Side-chain changes in a minibinder against a Borreliaceae ParA family ATPase

The target was a ParA family ATPase from Borreliaceae, possibly a single domain of it: MDEKKPEIISVSNIKGGVGKSILTIIFSYILKNMGKKVLVIDFDPQNSLTSYFFKYVKSLSKNNVYALLKENPNFNLDKYLSKINENIYLIPSHPNLHLFNKENTSYKELFLKYRLKKTLPDYKFDYVIIDTSLI

The starting binder was a 65-residue helical miniprotein: DESDLEKAMEILAEGLIKAKSTKEEKEVISRALKVIKKLKKEKDSEEIDFIIRMLERALKYLDSQ

Backbone model:
Amino acid sequence: MDEKKPEIISVSNIKGGVGKSILTIIFSYILKNMGKKVLVIDFDPQNSLTSYFFKYVKSLSKNNVYALLKENPNFNLDKYLSKINENIYLIPSHPNLHLFNKENTSYKELFLKYRLKKTLPDYKFDYVIIDTSLI
Amino acid sequence: DESDLEKAMEILAEGLIKAKSTKEEKEVISRALKVIKKLKKEKDSEEIDFIIRMLERALKYLDSQ
């Protein structure tokens, strides 16, 4: 059976700050070193993961996960992808993520996953790692 | 202590970002693995074990290229 869907991994149960983003970076590079194509998504309004990759991000106001969530269903994923290297791509965060309704935090991540699931097969990622806040 | 593990992990992540070759990546991983194994002797945990196994797997893969 030919599976086009990537494995989706959420990093959320680690104490906040540098530790969660650091683990996300390390896992993405380990997967890269195993020949895997990896999408990392900074879904934390504190944007610590994005900060580590800041020199690769074109504009936080345009190419971020908050803007992606506000797109219509037929959006072009290409414009949200920041290329880190040949194997690792980033969808950066934005502080405006905190503007989403807090009661819907688990629905926000599910909504992100659902929206990406329709478009991701075209990009042939092996893994998607979501660096997320539970608050 | 927990601060020492956090520092070792940060150095590893920054080193991986900066590395420009497979050789440099192997060196960064190998140095981090030595430090983290030493920390395991002082404080044994499931998190440290998992990190060690993942780094050893990555190094084995890189050695096979």
């Amino acid at each position: 059976m030919d599976e086009k869907k990537p494995e989706i991994i959420s990093v959320s149960n680690i104490k906040g700050g540098v530790g969660k983003s650091i683990l996300t970076i390390i896992f993405s590079y380990i997967l890269k070193n195993m020949g895997k194509k990896v999408l990392v998504i900074d879904f934390d309004p504190q944007n610590s993961l994005t900060s580590y990759f800041f020199k690769y991000v074109k504009s936080l106001s345009k190419n971020n996960v908050y803007a992606l969530l506000k797109e219509n269903p037929n959006f072009n994923l290409d414009k949200y992808l920041s290329k880190i290297n040949e194997n690792i791509y980033l969808i950066p965060s934005h502080p405006n993520l905190h503007l989403f309704n807090k009661e819907n935090t688990s629905y926000k991540e599910l909504f992100l996953k659902y929206r990406l699931k329709k478009t991701l097969p075209d990009y042939k990622f092996d893994y998607v790692i979501i660096d997320t806040s539970l608050i | 202590d927990e601060s020492d593990l956090e520092k070792a992990m940060e150095i590893l992540a920054e080193g991986l970002i900066k590395a420009k070759s497979t050789k440099e990546e192997k060196e960064v991983i190998s140095r981090a693995l030595k430090v983290i194994k030493k920390l395991k002797k002082e404080k044994d945990s499931e998190e440290i074990d998992f990190i060690i196994r993942m780094l050893e797997r990555a190094l084995k893969y890189l050695d096979s290229q």

The site was a largely hydrophobic surface built around the target helix running through I22 to M34. From the binder's first helix, M9, L12 and L16 lay against target I26, E10 and A13 met I22, and I17 reached I25, Y29 and F53. E25, in the binder's second helix, formed a salt bridge with target K32. From the third helix, F50 met target F27, M54 and A58 met I30, and Y61 and L62 lay near N33, with Y61 also hydrogen-bonded to the backbone of M34.

However plausible they seem, all structures and binding effects described here were computed, not measured. Each mutant was made from the best design so far, the current lead, and compared with it.

1. Introducing L55A into the binder raised its predicted affinity for the target greatly. This third-helix position only grazed target I30, whether as leucine or alanine, and the contact differences lay elsewhere. Binder E25 gained contact with target Y29, and binder I29 with target N33. Binder I17 left target Y29, binder A58 left I30, and Y61 lost its hydrogen bond to M34. The smaller side chain may have let the helices settle differently against the target. This mutant became the current lead.

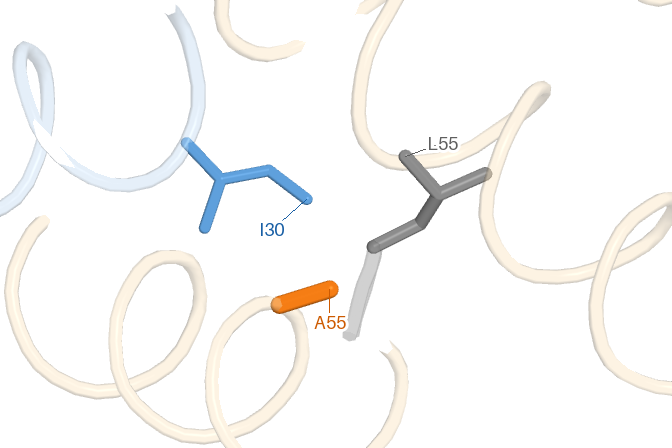
L55A is shown beside target I30, with the old side chain in gray, the new one in orange and the target's residues in blue. Each close-up shows one of several predicted models, with close polar atoms joined by dashes; the text follows the consensus of the predictions, so the two can differ.

2. After A13L, the binder showed a large loss in predicted affinity relative to the current lead. A13, in the first helix, had nestled against target I22, I25 and I26, and the leucine mutant could not be placed reliably on the target. The space probably suited a methyl group and left no room for a longer, branched side chain.

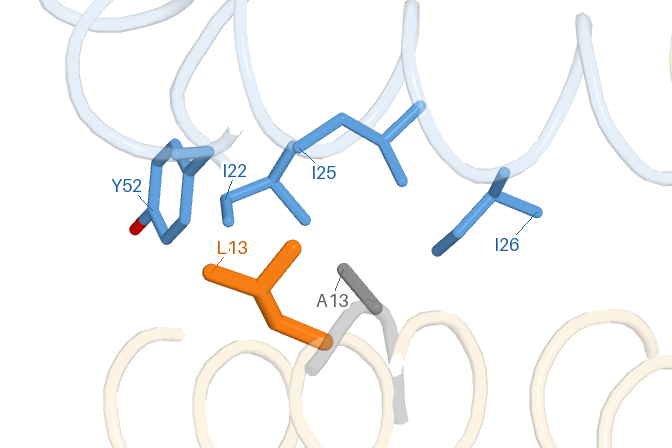
A13L is laid onto the earlier design's pose, with target I22, I25, I26 and Y52.

3. All told, the A58E mutant was predicted to bind the target much more weakly. Alanine at this third-helix position had rested on target M34, whereas glutamate yielded no dependable model of the complex. A likely reason is the cost of pressing a larger, charged group against a nonpolar surface.

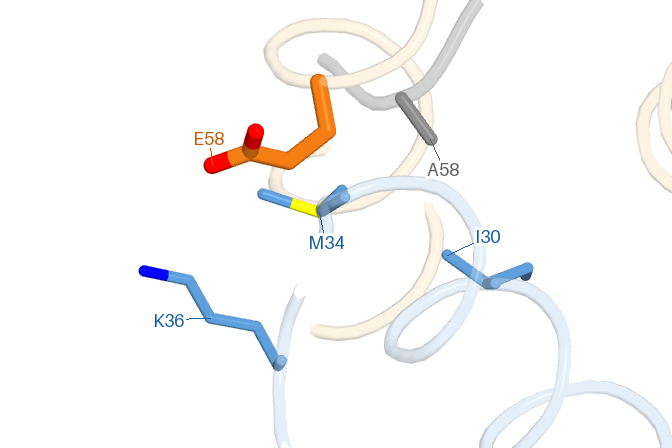
A58E is laid onto the earlier design's pose, with target I30, M34 and K36.

4. The computed outcome of E25Y for engagement of the target was a large loss. From the second helix, E25 had lain against target Y29 and K32, paired its charge with K32 and hydrogen-bonded to N33. With tyrosine, the binding arrangement became uncertain. Either the missing polar interactions or the bulky ring could have been responsible, and this mutant alone could not separate the two.

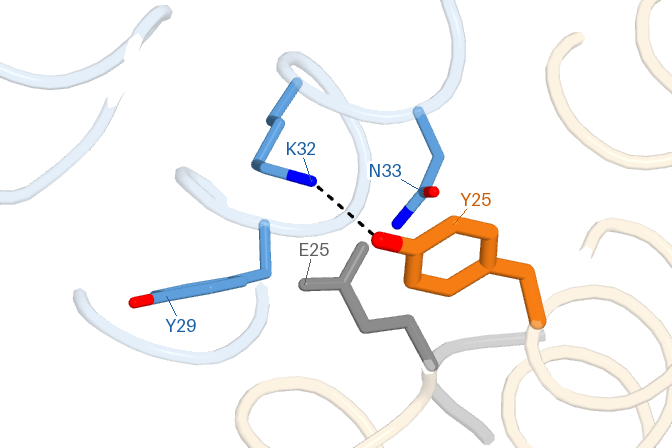
E25Y is shown with target Y29, K32 and N33.

5. Introducing E14N raised the binder's predicted affinity. Both glutamate and asparagine at this first-helix position leaned on target Y52, so the contacts did not explain the gain. A shorter, neutral side chain may simply have been easier to accommodate beside the ring. E14N joined L55A in the current lead.

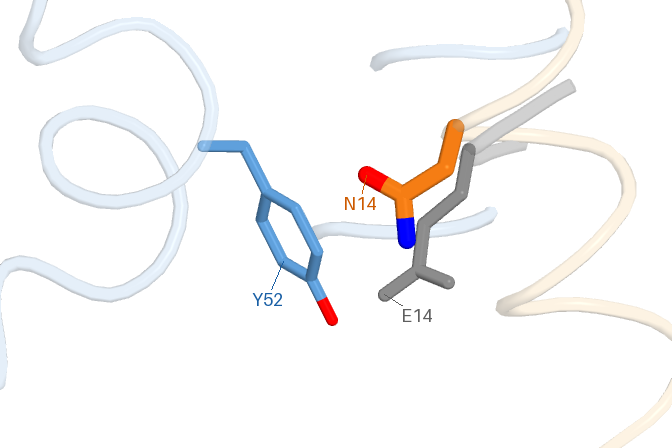
E14N is shown with target Y52.

6. After A58G, modelled affinity fell far below that of the current lead. Binder A58 now touched both I30 and M34 of the target, while glycine only brushed M34. Glycine removes the methyl group and also tends to destabilize helices. Together with A58E, this suggested that the position needed a small nonpolar side chain.

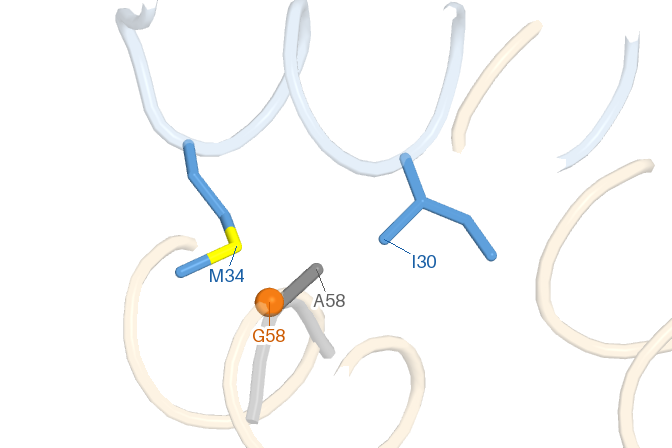
A58G is shown with target I30 and M34.

7. Overall, the E6N mutant was expected to bind much more weakly. Asparagine preserved this first-helix position's contact with target V18 and added a hydrogen bond to the backbone of G17, while binder A13 gained contact with target I22. These contacts did not account for the loss, though glutamate's charge or its stronger preference for helices may have mattered. An extra hydrogen bond was no guarantee of a better design.

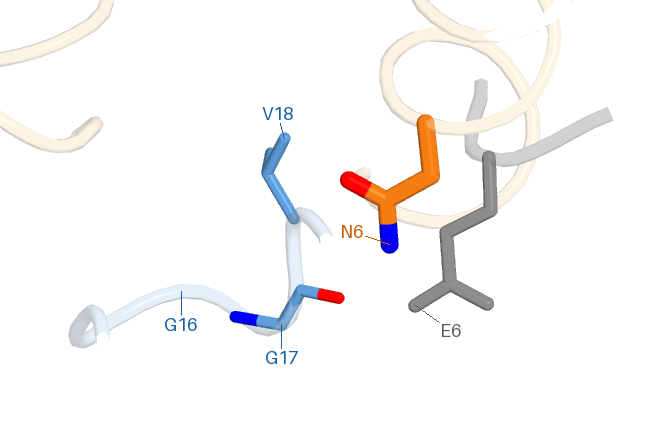
E6N is shown with target G16, G17 and V18.

8. For predicted engagement of the target, E25K made essentially no difference. Lysine rested against target N33, giving up glutamate's salt bridge to K32, hydrogen bond to N33 and contact with Y29. Elsewhere, binder N14 replaced E10 as the hydrogen-bond partner of target Y52. Binder A13 and I17 left target I25, I17 reached Y29, and binder L39 met target L23. The salt bridge was thus dispensable, perhaps because these shifts compensated, which made ring bulk the likelier problem in E25Y. The current lead kept E25.

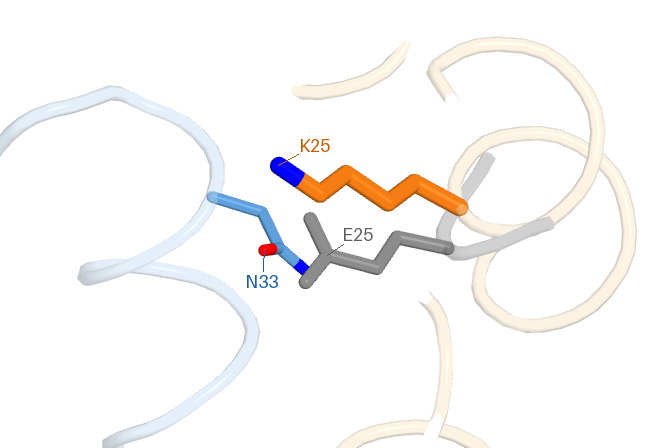
E25K is shown with target N33, with the old binder laid onto the new pose.

9. Introducing E10A lowered predicted affinity sharply. In the first helix, E10 had lain against target I22 and Y52 and formed a hydrogen bond with Y52, whereas alanine scarcely reached I22. Binder E6 also lost contact with target V18, and binder I29 with target I30. Alanine was probably too short to span this part of the site.

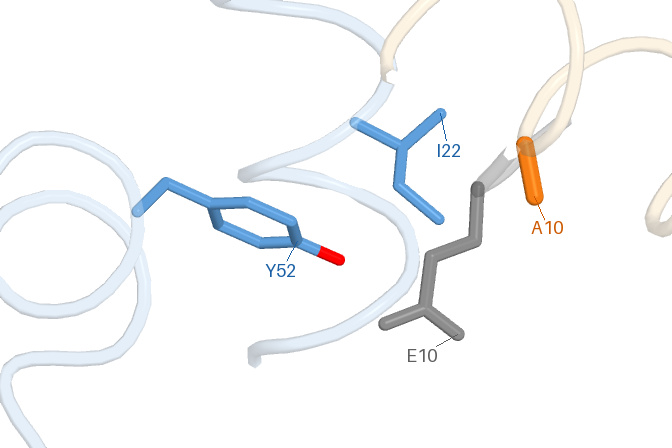
E10A is shown with target I22 and Y52.

10. After E10W, the binder showed a steep drop in computed affinity relative to the current lead. No trustworthy bound arrangement emerged, so it was unclear what became of the contacts with target I22 and Y52. Since both alanine and tryptophan fared badly, the position seemed to need a slender, flexible side chain with reach, possibly with a polar tip.

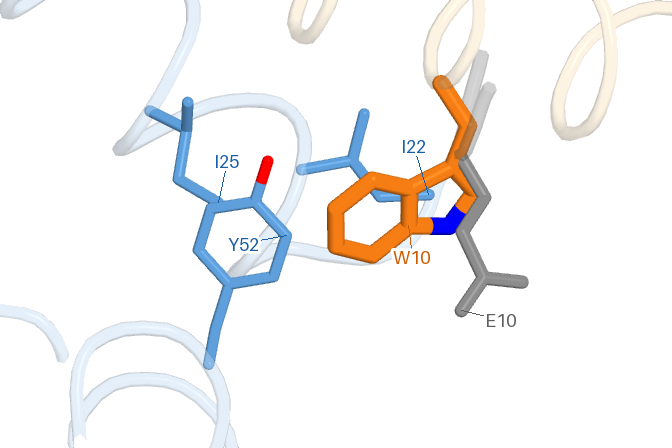
E10W is shown with target I22, I25 and Y52.

11. The I17E mutant was predicted to bind far more weakly. Isoleucine in the first helix had sat against a hydrophobic cluster of target I25, Y52 and F53, and with glutamate the binder found no well-defined placement. Burying a carboxylate there would presumably have stripped away its water without supplying an opposite charge.

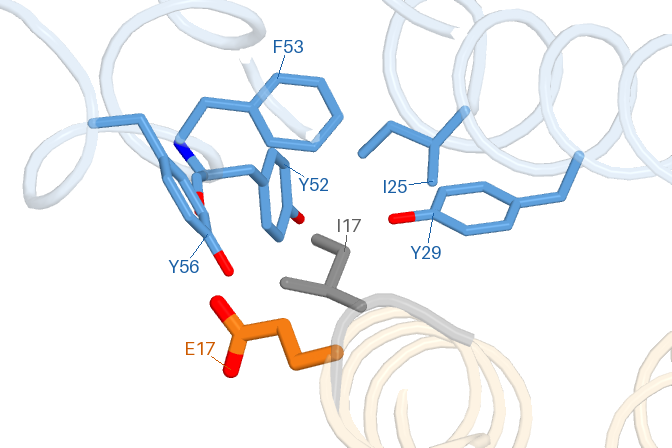
I17E is laid onto the earlier design's pose, with target I25, Y29, Y52, F53 and Y56.

12. The modelled outcome of K43R was no appreciable change in binding. Lysine in this binder loop had only skimmed target K15 and V18, and arginine only skimmed K15. Exchanging one long, positive side chain for another at the rim probably altered little. The current lead kept K43.

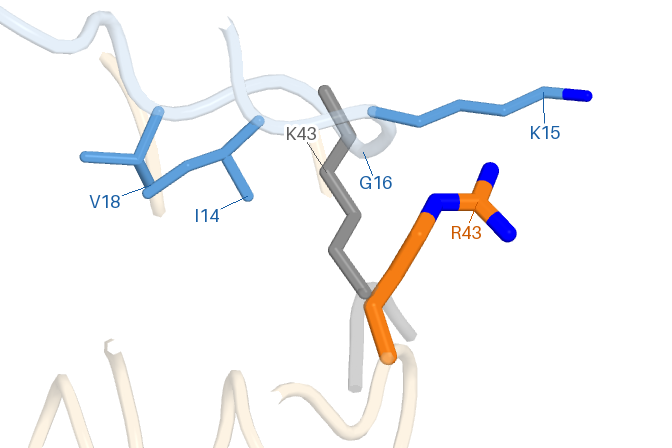
K43R is shown with target I14, K15, G16 and V18.

13. Introducing Y61S greatly lowered the binder's expected affinity. Tyrosine near the end of the third helix had lain against target M34, while serine made no lasting contact with the target. Aromatic rings pair well with methionine, and serine was probably too small to replace that surface.

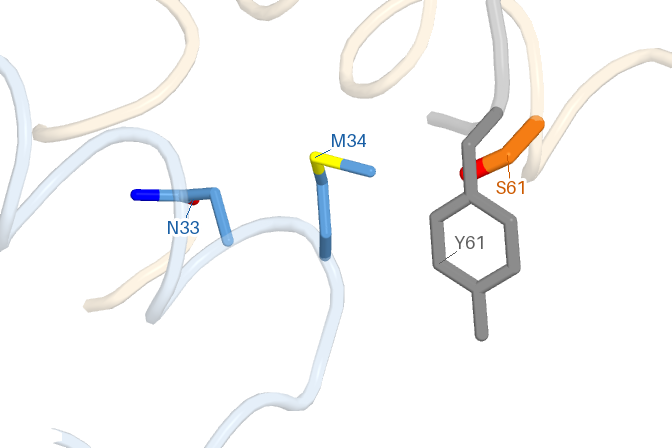
Y61S is shown with target N33 and M34.

14. After L12F, the binder showed a gain in predicted affinity over the current lead. L12 in the first helix had touched target I26 in the starting design but no longer held a consistent contact, and phenylalanine reached I26 again. Binder M9, A13 and Y61 also gained contacts with target V18, I22 and G35, respectively. Binder E10 lost its hydrogen bond to target Y52, binder I29 left I30, and binder M54 left F27. The larger ring plausibly filled a hydrophobic gap well enough to outweigh those losses, and L12F was carried forward.

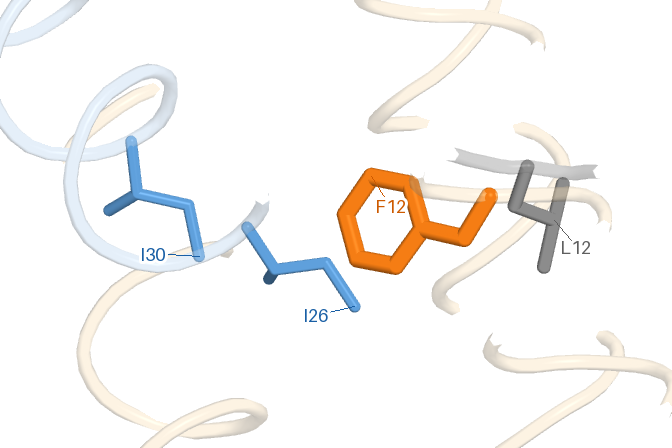
L12F is shown with target I26 and I30.

15. All told, the Y61V mutant was computed to bind much more weakly. Binder Y61 had by now spread across target N33, M34 and G35, whereas valine made only glancing contact with N33. With both polar serine and nonpolar valine faring poorly, the ring's reach and breadth appeared to matter more than hydrophobicity alone.

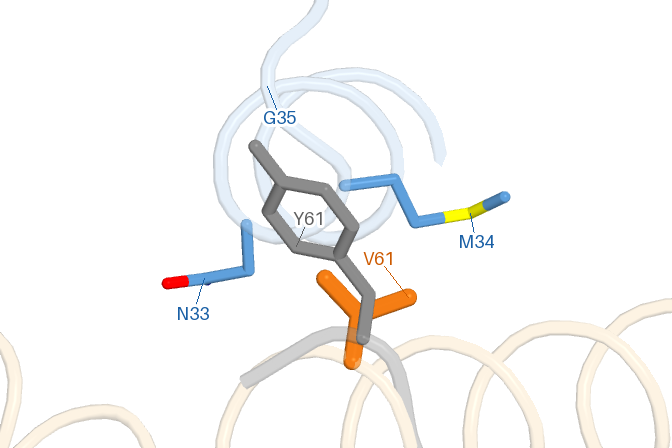
Y61V is shown with target N33, M34 and G35.

16. The predicted outcome of I51L for engagement of the target was about even with the current lead. Isoleucine in the third helix had touched target L23, I26 and F27, and leucine kept I26 and F27 while trading L23 for I30. This hydrophobic patch apparently accepted either shape. The current lead kept I51.

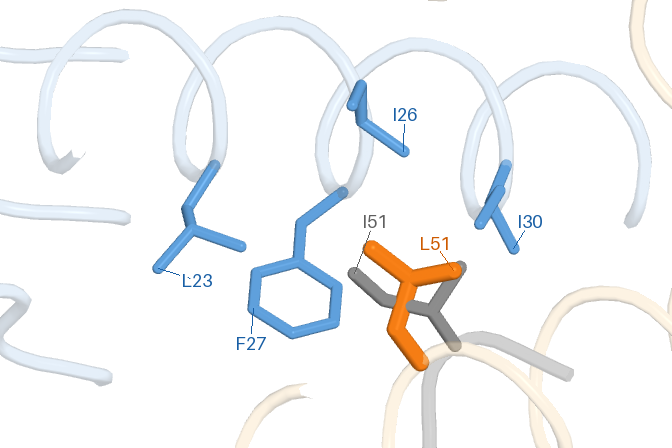
I51L is shown with target L23, I26, F27 and I30.

The best design overall was L12F/E14N/L55A, predicted to bind far more strongly than the starting binder and modelled with a confident interface: DESDLEKAMEIFANGLIKAKSTKEEKEVISRALKVIKKLKKEKDSEEIDFIIRMAERALKYLDSQ

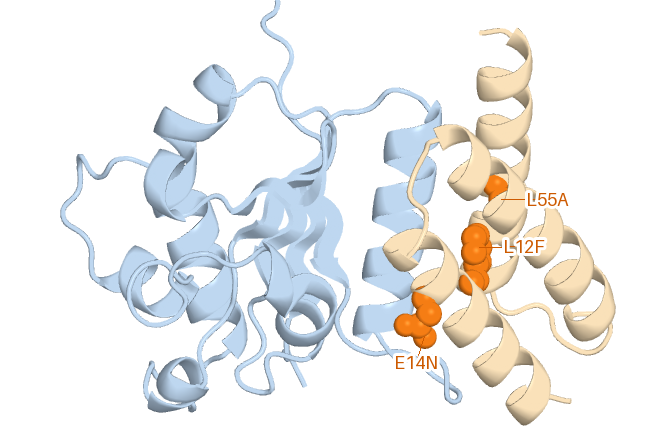
The whole final complex is shown with the target in pale blue, the binder in pale orange and the side chains changed by L12F/E14N/L55A as orange spheres.

For this target, the predictions favored a binder that covered the hydrophobic face with closely matched side chains. That meant phenylalanine at binder position 12 against target I26, a hydrophobic residue at 17 against I25, Y52 and F53, isoleucine or leucine at 51 against I26 and F27, and a broad ring such as tyrosine at 61 over M34. Alanine was preferred at binder positions 13 and 58, where the helices appeared to approach closely, and at 55, despite little direct contact.

Among the polar binder positions, the predictions favored glutamate at 6 and 10 and asparagine at 14, while accepting glutamate or lysine at 25 and lysine or arginine at 43. They argued against added bulk at 10, 13 or 25, negative charge at 17 or 58, and shorter side chains at 6, 10, 58 or 61.